Student: Which surface does this minibinder cover on its target, a thioesterase family protein from Terriglobia?

The target is: MTNHLVGTKGETQMLVTSEVAIDFLGGEDARVFGTPYLIGHLEMTARNSVKPLLGEGQDTVGTHVDVRHLAATPMGMSVTLRSEVVRVEDRRITFRVEAYDEKEQIAEGTHDRFIIDIARFTARVRAKLLN

The starting binder is: MLSDEEIRAVFSRMVALVRREYGLSYVVGFFFGKIPGRPPRLKVQAARQEDAPRVLLFNAPYEVVEIDDPDITPEEVEELLREALAEILRRLAR

Folding the sequences together gives this model.
């Protein structure tokens, strides 16, 4: 059943706001889209694209990120984040990901997510805290 | 059935609307997901700017827009997205 996921796409458009823009370079002209937020929104674009296709009580968790942030995007500009499932191996889903701002491509790479049973995953995580 | 390009064009208009109406007060995202040969699923998500770190964890309020009509136009999708956005923003104002 999971092999039918290949070719599934996700896409998000959003604005670069102050909370996702870096501020450590000084000056308002240096307020650009932060790499951690770019990666986070690429990851969630991918997760959102496959979640509805999973069974009851299932979700995915990220296991690998290989993303290059190719260009800076100023605060106030919009970005487009794209994902596509390119491979499924058992419970591992591999996505190709890319991002664009209004002028150019700003990111490319791959992302892996692993299909989990939420209850089992949660129990395993909780056990780590109790031991 | 709407093409990816038509959906992107609608999203671009929605982002422009958000910028014009609210500036940068909200982190707003317009998402679509598509299985080959199936109707797209659309989602609108928003949070107040000051809550943005929580949005990275995808805990922000959202609305799903289901496309039941295969002949829906880009203009009709835009109307649905405007309604969904308005609903989310009303909840955030509370």

Tutor: It covers an exposed strand around target K9 to L15, the following loop, and a helical face from Y37 to L53. The binder's first strand pairs with that target strand, and its helices lie on either side. All structures and binding effects here are computed, with no experimental test behind them. Each mutant is compared with the template, the best design so far.

Student: Is binding gained or reduced with K43Y?

Tutor: Neither; it's predicted to be unchanged. On the binder's second strand, tyrosine keeps the hydrogen bond to target N48 and removes a positive charge near target R47, without evident benefit. K43 stays.

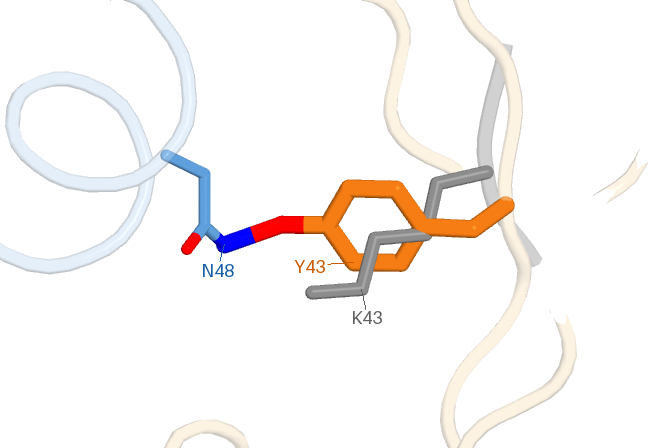
K43Y beside target N48, with the old side chain gray, the new orange and target residues blue. Dashes in these pictures mark polar contacts in a single prediction; the text counts only contacts that most of the models share.

Student: Does L56I confer improved recognition of the target?

Tutor: No; modeled recognition is unaffected. Leucine in the binder's second helix touches target Y37 and H41, while isoleucine reaches only H41. The template keeps leucine.

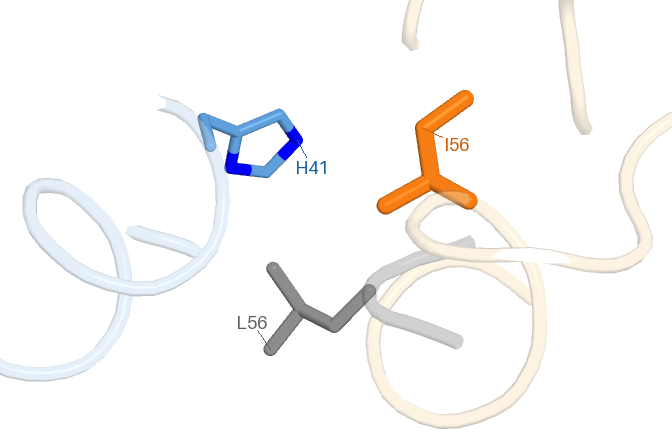
L56I near target H41, with the old binder laid onto the new pose.

Student: In what direction, if any, would L24D move binding?

Tutor: It's expected to stay put, so L24 remains. This loop leucine rests against target L15, T17 and G76. Aspartate instead hydrogen-bonds to target S18, perhaps an even trade.

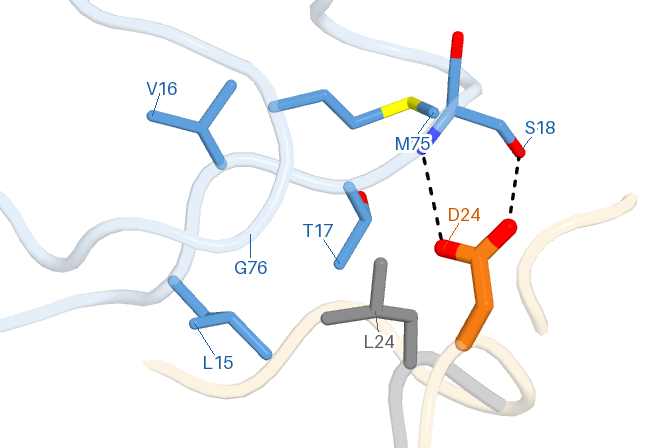
L24D with target L15 to S18, M75 and G76.

Student: Is binding gained or reduced with G33A?

Tutor: Gained, by prediction. Glycine in the first strand only grazes target K9 and G10, whereas alanine's methyl meets target S49, probably filling a small gap. G33A joins the template.

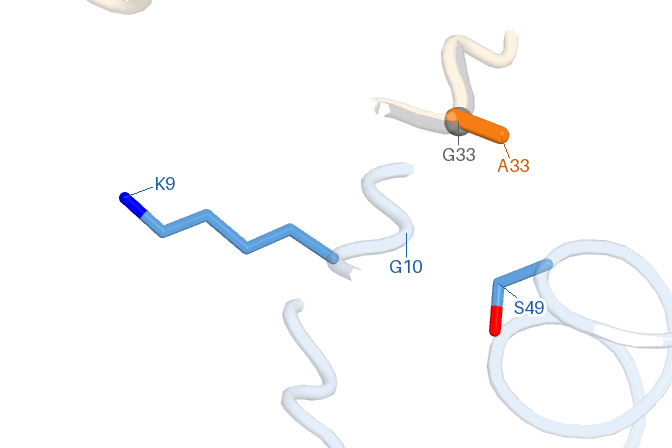
G33A with target K9, G10 and S49.

Student: Does F30H improve recognition?

Tutor: No, predicted recognition worsens. Binder F30 pairs its backbone with target Q13. The histidine mutant cannot be placed reliably, so no contacts are available to explain the loss.

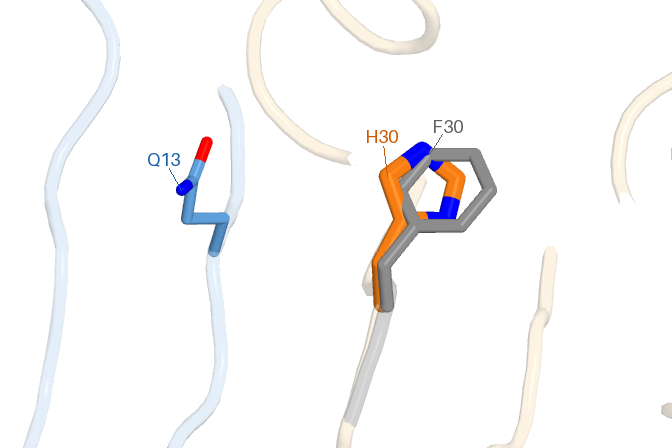
F30H beside target Q13.

Student: Which way would G29A move binding?

Tutor: Neither way, in the model. This first-strand glycine scarcely reaches target Q13 and M14, and alanine still only brushes them and T12. It isn't kept.

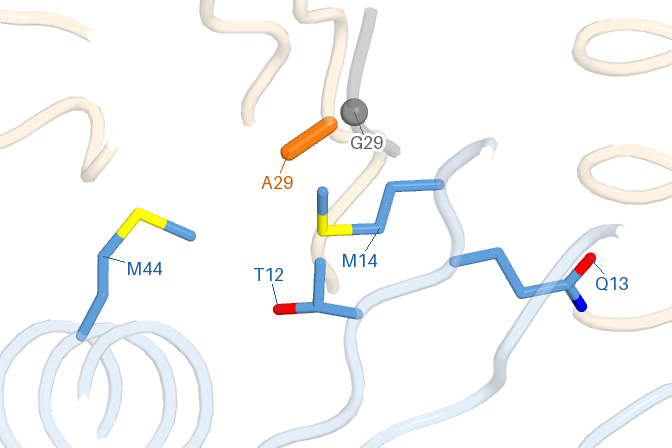
G29A with target T12, Q13, M14 and M44.

Student: Is binding gained or reduced with G29V?

Tutor: A gain is predicted. Valine settles against target T12 and M14, and binder L56 picks up target G40. The branched side chain suits a strand and seems to span a gap that alanine cannot. G29V is carried forward.

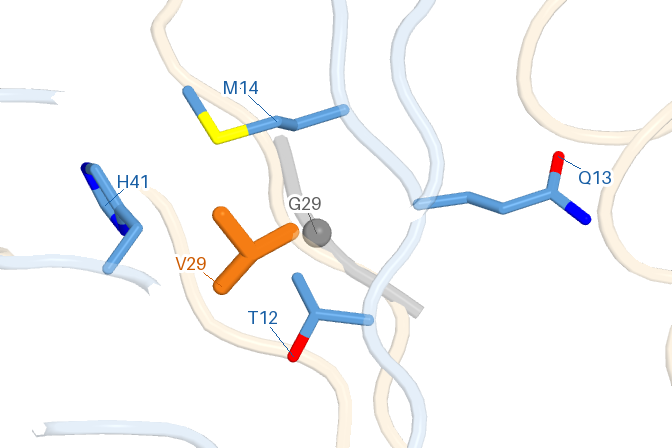
G29V with target T12, Q13, M14 and H41.

Student: Does R41N confer better recognition?

Tutor: No, computed recognition worsens. Arginine stretches from the second strand to lie against target P52. Asparagine hardly makes contact, probably because it is too short, so R41 stays.

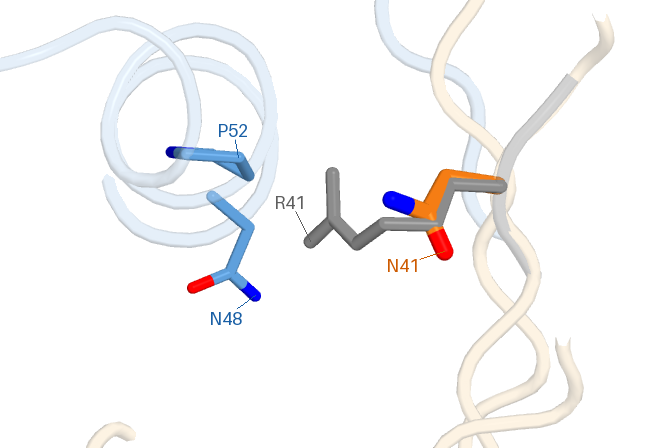
R41N near target N48 and P52.

Student: In what direction would Q49D move binding?

Tutor: Upward, the prediction says. This loop residue keeps its hydrogen bond to target T17 and adds one to the backbone of target E19. Aspartate readily accepts bonds from backbone amides, which may outweigh the nearby negative charge of E19. Elsewhere, binder D4 loses its salt bridge to target K9. Q49D enters the template.

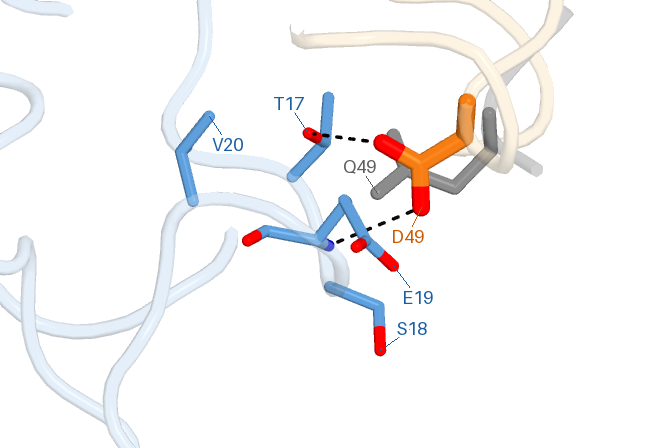
Q49D with target T17, S18, E19 and V20.

Student: Is binding gained or reduced with F30L?

Tutor: Reduced, in the model. The backbone bond to target Q13 survives, but binder V15, V29 and K43 lose contacts with target Q13, M44 and N48, respectively. Since histidine also fares worse, the phenyl ring may support the binder's own shape. F30 stays.

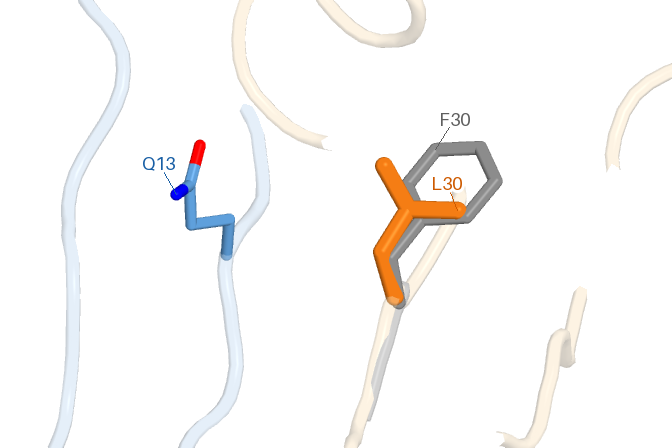
F30L beside target Q13.

Student: Does L24F/F32Y/D49N improve recognition?

Tutor: No, predicted recognition worsens greatly. F24 keeps leucine's contacts and adds target S18, while Y32 preserves strand pairing with target E11. N49 exchanges the bond to target E19's backbone for one to S18. That exchange might matter, but no mutation is isolated here, and none is kept.

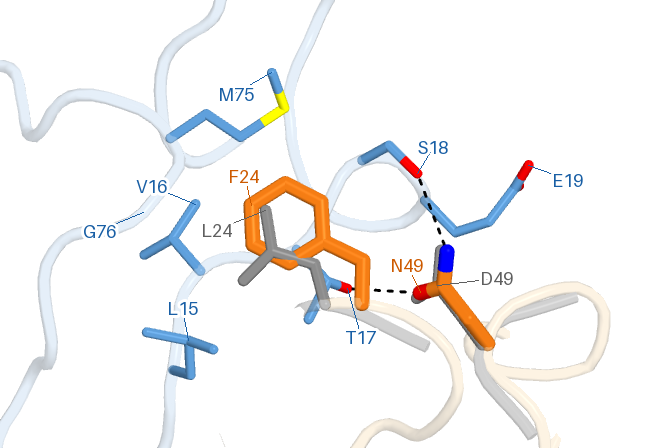
L24F and D49N with target L15 to E19, M75 and G76.

Student: Where would L24R move binding?

Tutor: Sharply downward, by prediction. Arginine retains target M75 but gives up L15, T17 and G76. Unlike aspartate earlier, it makes no hydrogen bonds in return, which may explain the difference. Leucine remains.

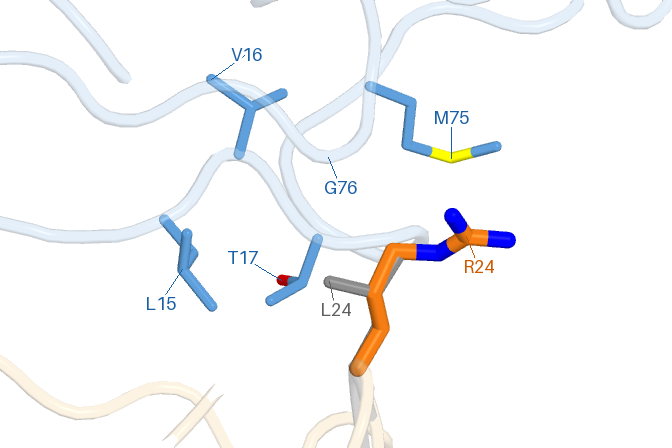
L24R with target L15 to T17, M75 and G76.

Student: Is binding gained or reduced with R8Y?

Tutor: It's expected to be greatly reduced. From the first helix, arginine forms a salt bridge with target E11 and a backbone hydrogen bond with target Q13. Tyrosine lies against target Q13 and T80 but makes neither bond, a likely reason for the drop. R8 stays.

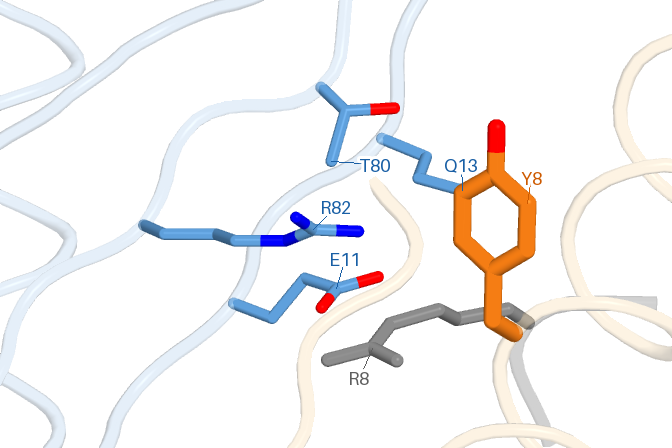
R8Y with target E11, Q13, T80 and R82.

Student: Does K34R/K43M/F58G confer improved recognition?

Tutor: Yes, modeled recognition improves greatly, and all three join the template. R34 keeps the backbone pairing with target K9. M43 loses the bond to target N48 but removes a like charge near target R47. G58 sheds a loop ring that lay against target M44 and R47, and binder V55 shifts from target M44 to H41. Relief of repulsion or crowding is possible, but K43Y removes the same charge without benefit, and the contacts single out no cause.

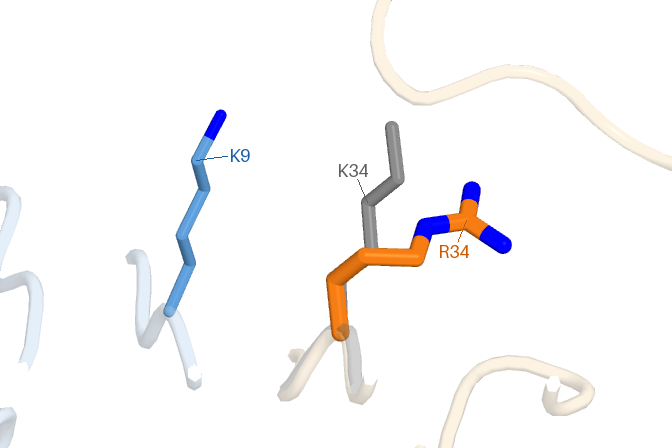
K34R beside target K9.

Student: In what direction, if any, would F31S move binding?

Tutor: No direction; predicted binding holds steady. The first-strand ring contacts target G10, T45, N48 and S49, whereas serine hydrogen-bonds to target T12, possibly compensating. The template retains F31.

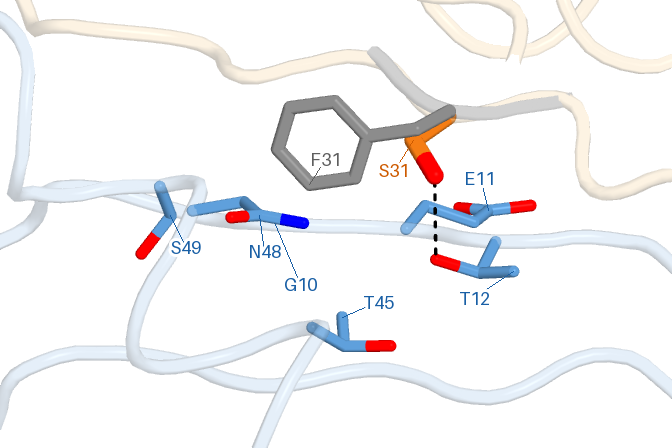
F31S with target G10 to T12, T45, N48 and S49.

Student: Is binding gained or reduced with R8K/D49I/A52I?

Tutor: Greatly reduced, by prediction, so none is kept. In the template, R8 pairs with target E11, D49 bonds to target T17 and E19, and second-helix A52 touches E19. Isoleucine cannot supply aspartate's side-chain hydrogen bonds, but the mutant's placement is too uncertain to assign blame.

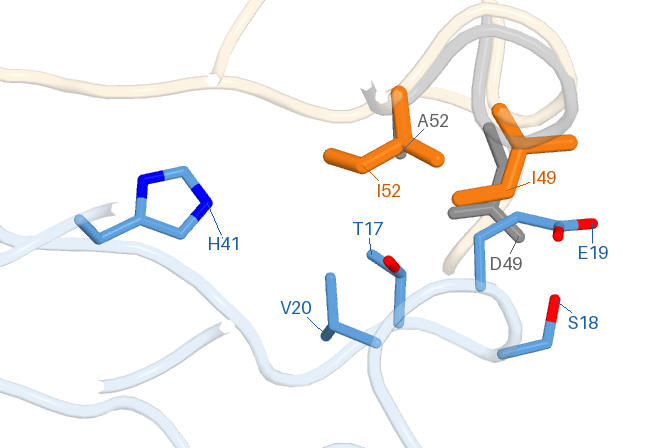
D49I and A52I with target T17 to V20 and H41.

Student: Does F11W improve recognition?

Tutor: No, computed recognition worsens. Either ring reaches target Q13 from the first helix, but with tryptophan, binder R8 loses its hydrogen bond to Q13. The extra bulk may disturb that neighbor.

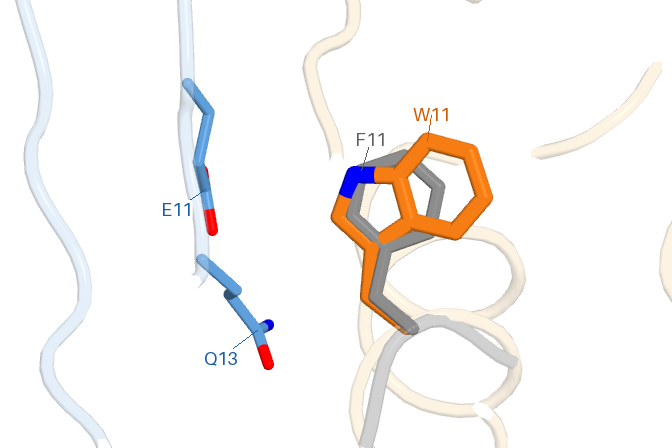
F11W with target E11 and Q13.

Student: Which design comes out best?

Tutor: The one carrying G29V/G33A/K34R/K43M/Q49D/F58G, which is predicted to bind far better than the start and has a confidently modeled interface.

Its sequence is: MLSDEEIRAVFSRMVALVRREYGLSYVVVFFFARIPGRPPRLMVQAARDEDAPRVLLGNAPYEVVEIDDPDITPEEVEELLREALAEILRRLAR

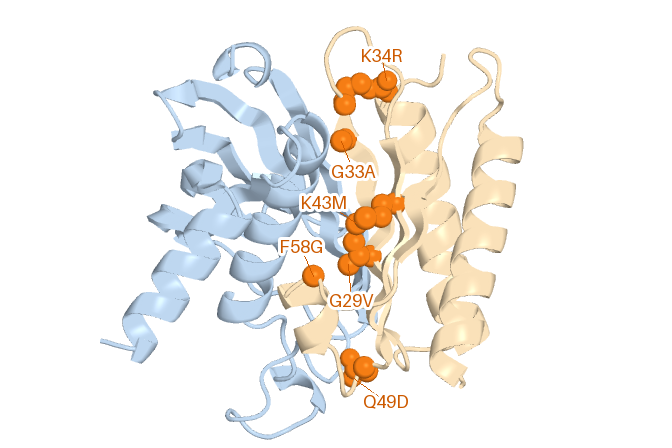
The final complex, with the target pale blue, the binder pale orange and side chains differing from the start as orange spheres.

Student: So what does this target want from a binder?

Tutor: The predictions favor a strand whose positions 30, 32 and 34 pair with the backbone of target Q13, E11 and K9. Along it, they prefer valine at 29 and alanine at 33 to glycine, and phenylalanine at 30. Around it, they favor binder R8 for target E11, the long R41 for target P52, and D49 for hydrogen bonds to the target's T17 to E19 loop. R34, M43 and G58 are supported only as a set.

Binder positions 24 and 31 appear able to trade nonpolar contact for hydrogen bonds, though without gain. The models argue against arginine at 24, tyrosine at 8, tryptophan at 11, asparagine at 41, and histidine or leucine at 30.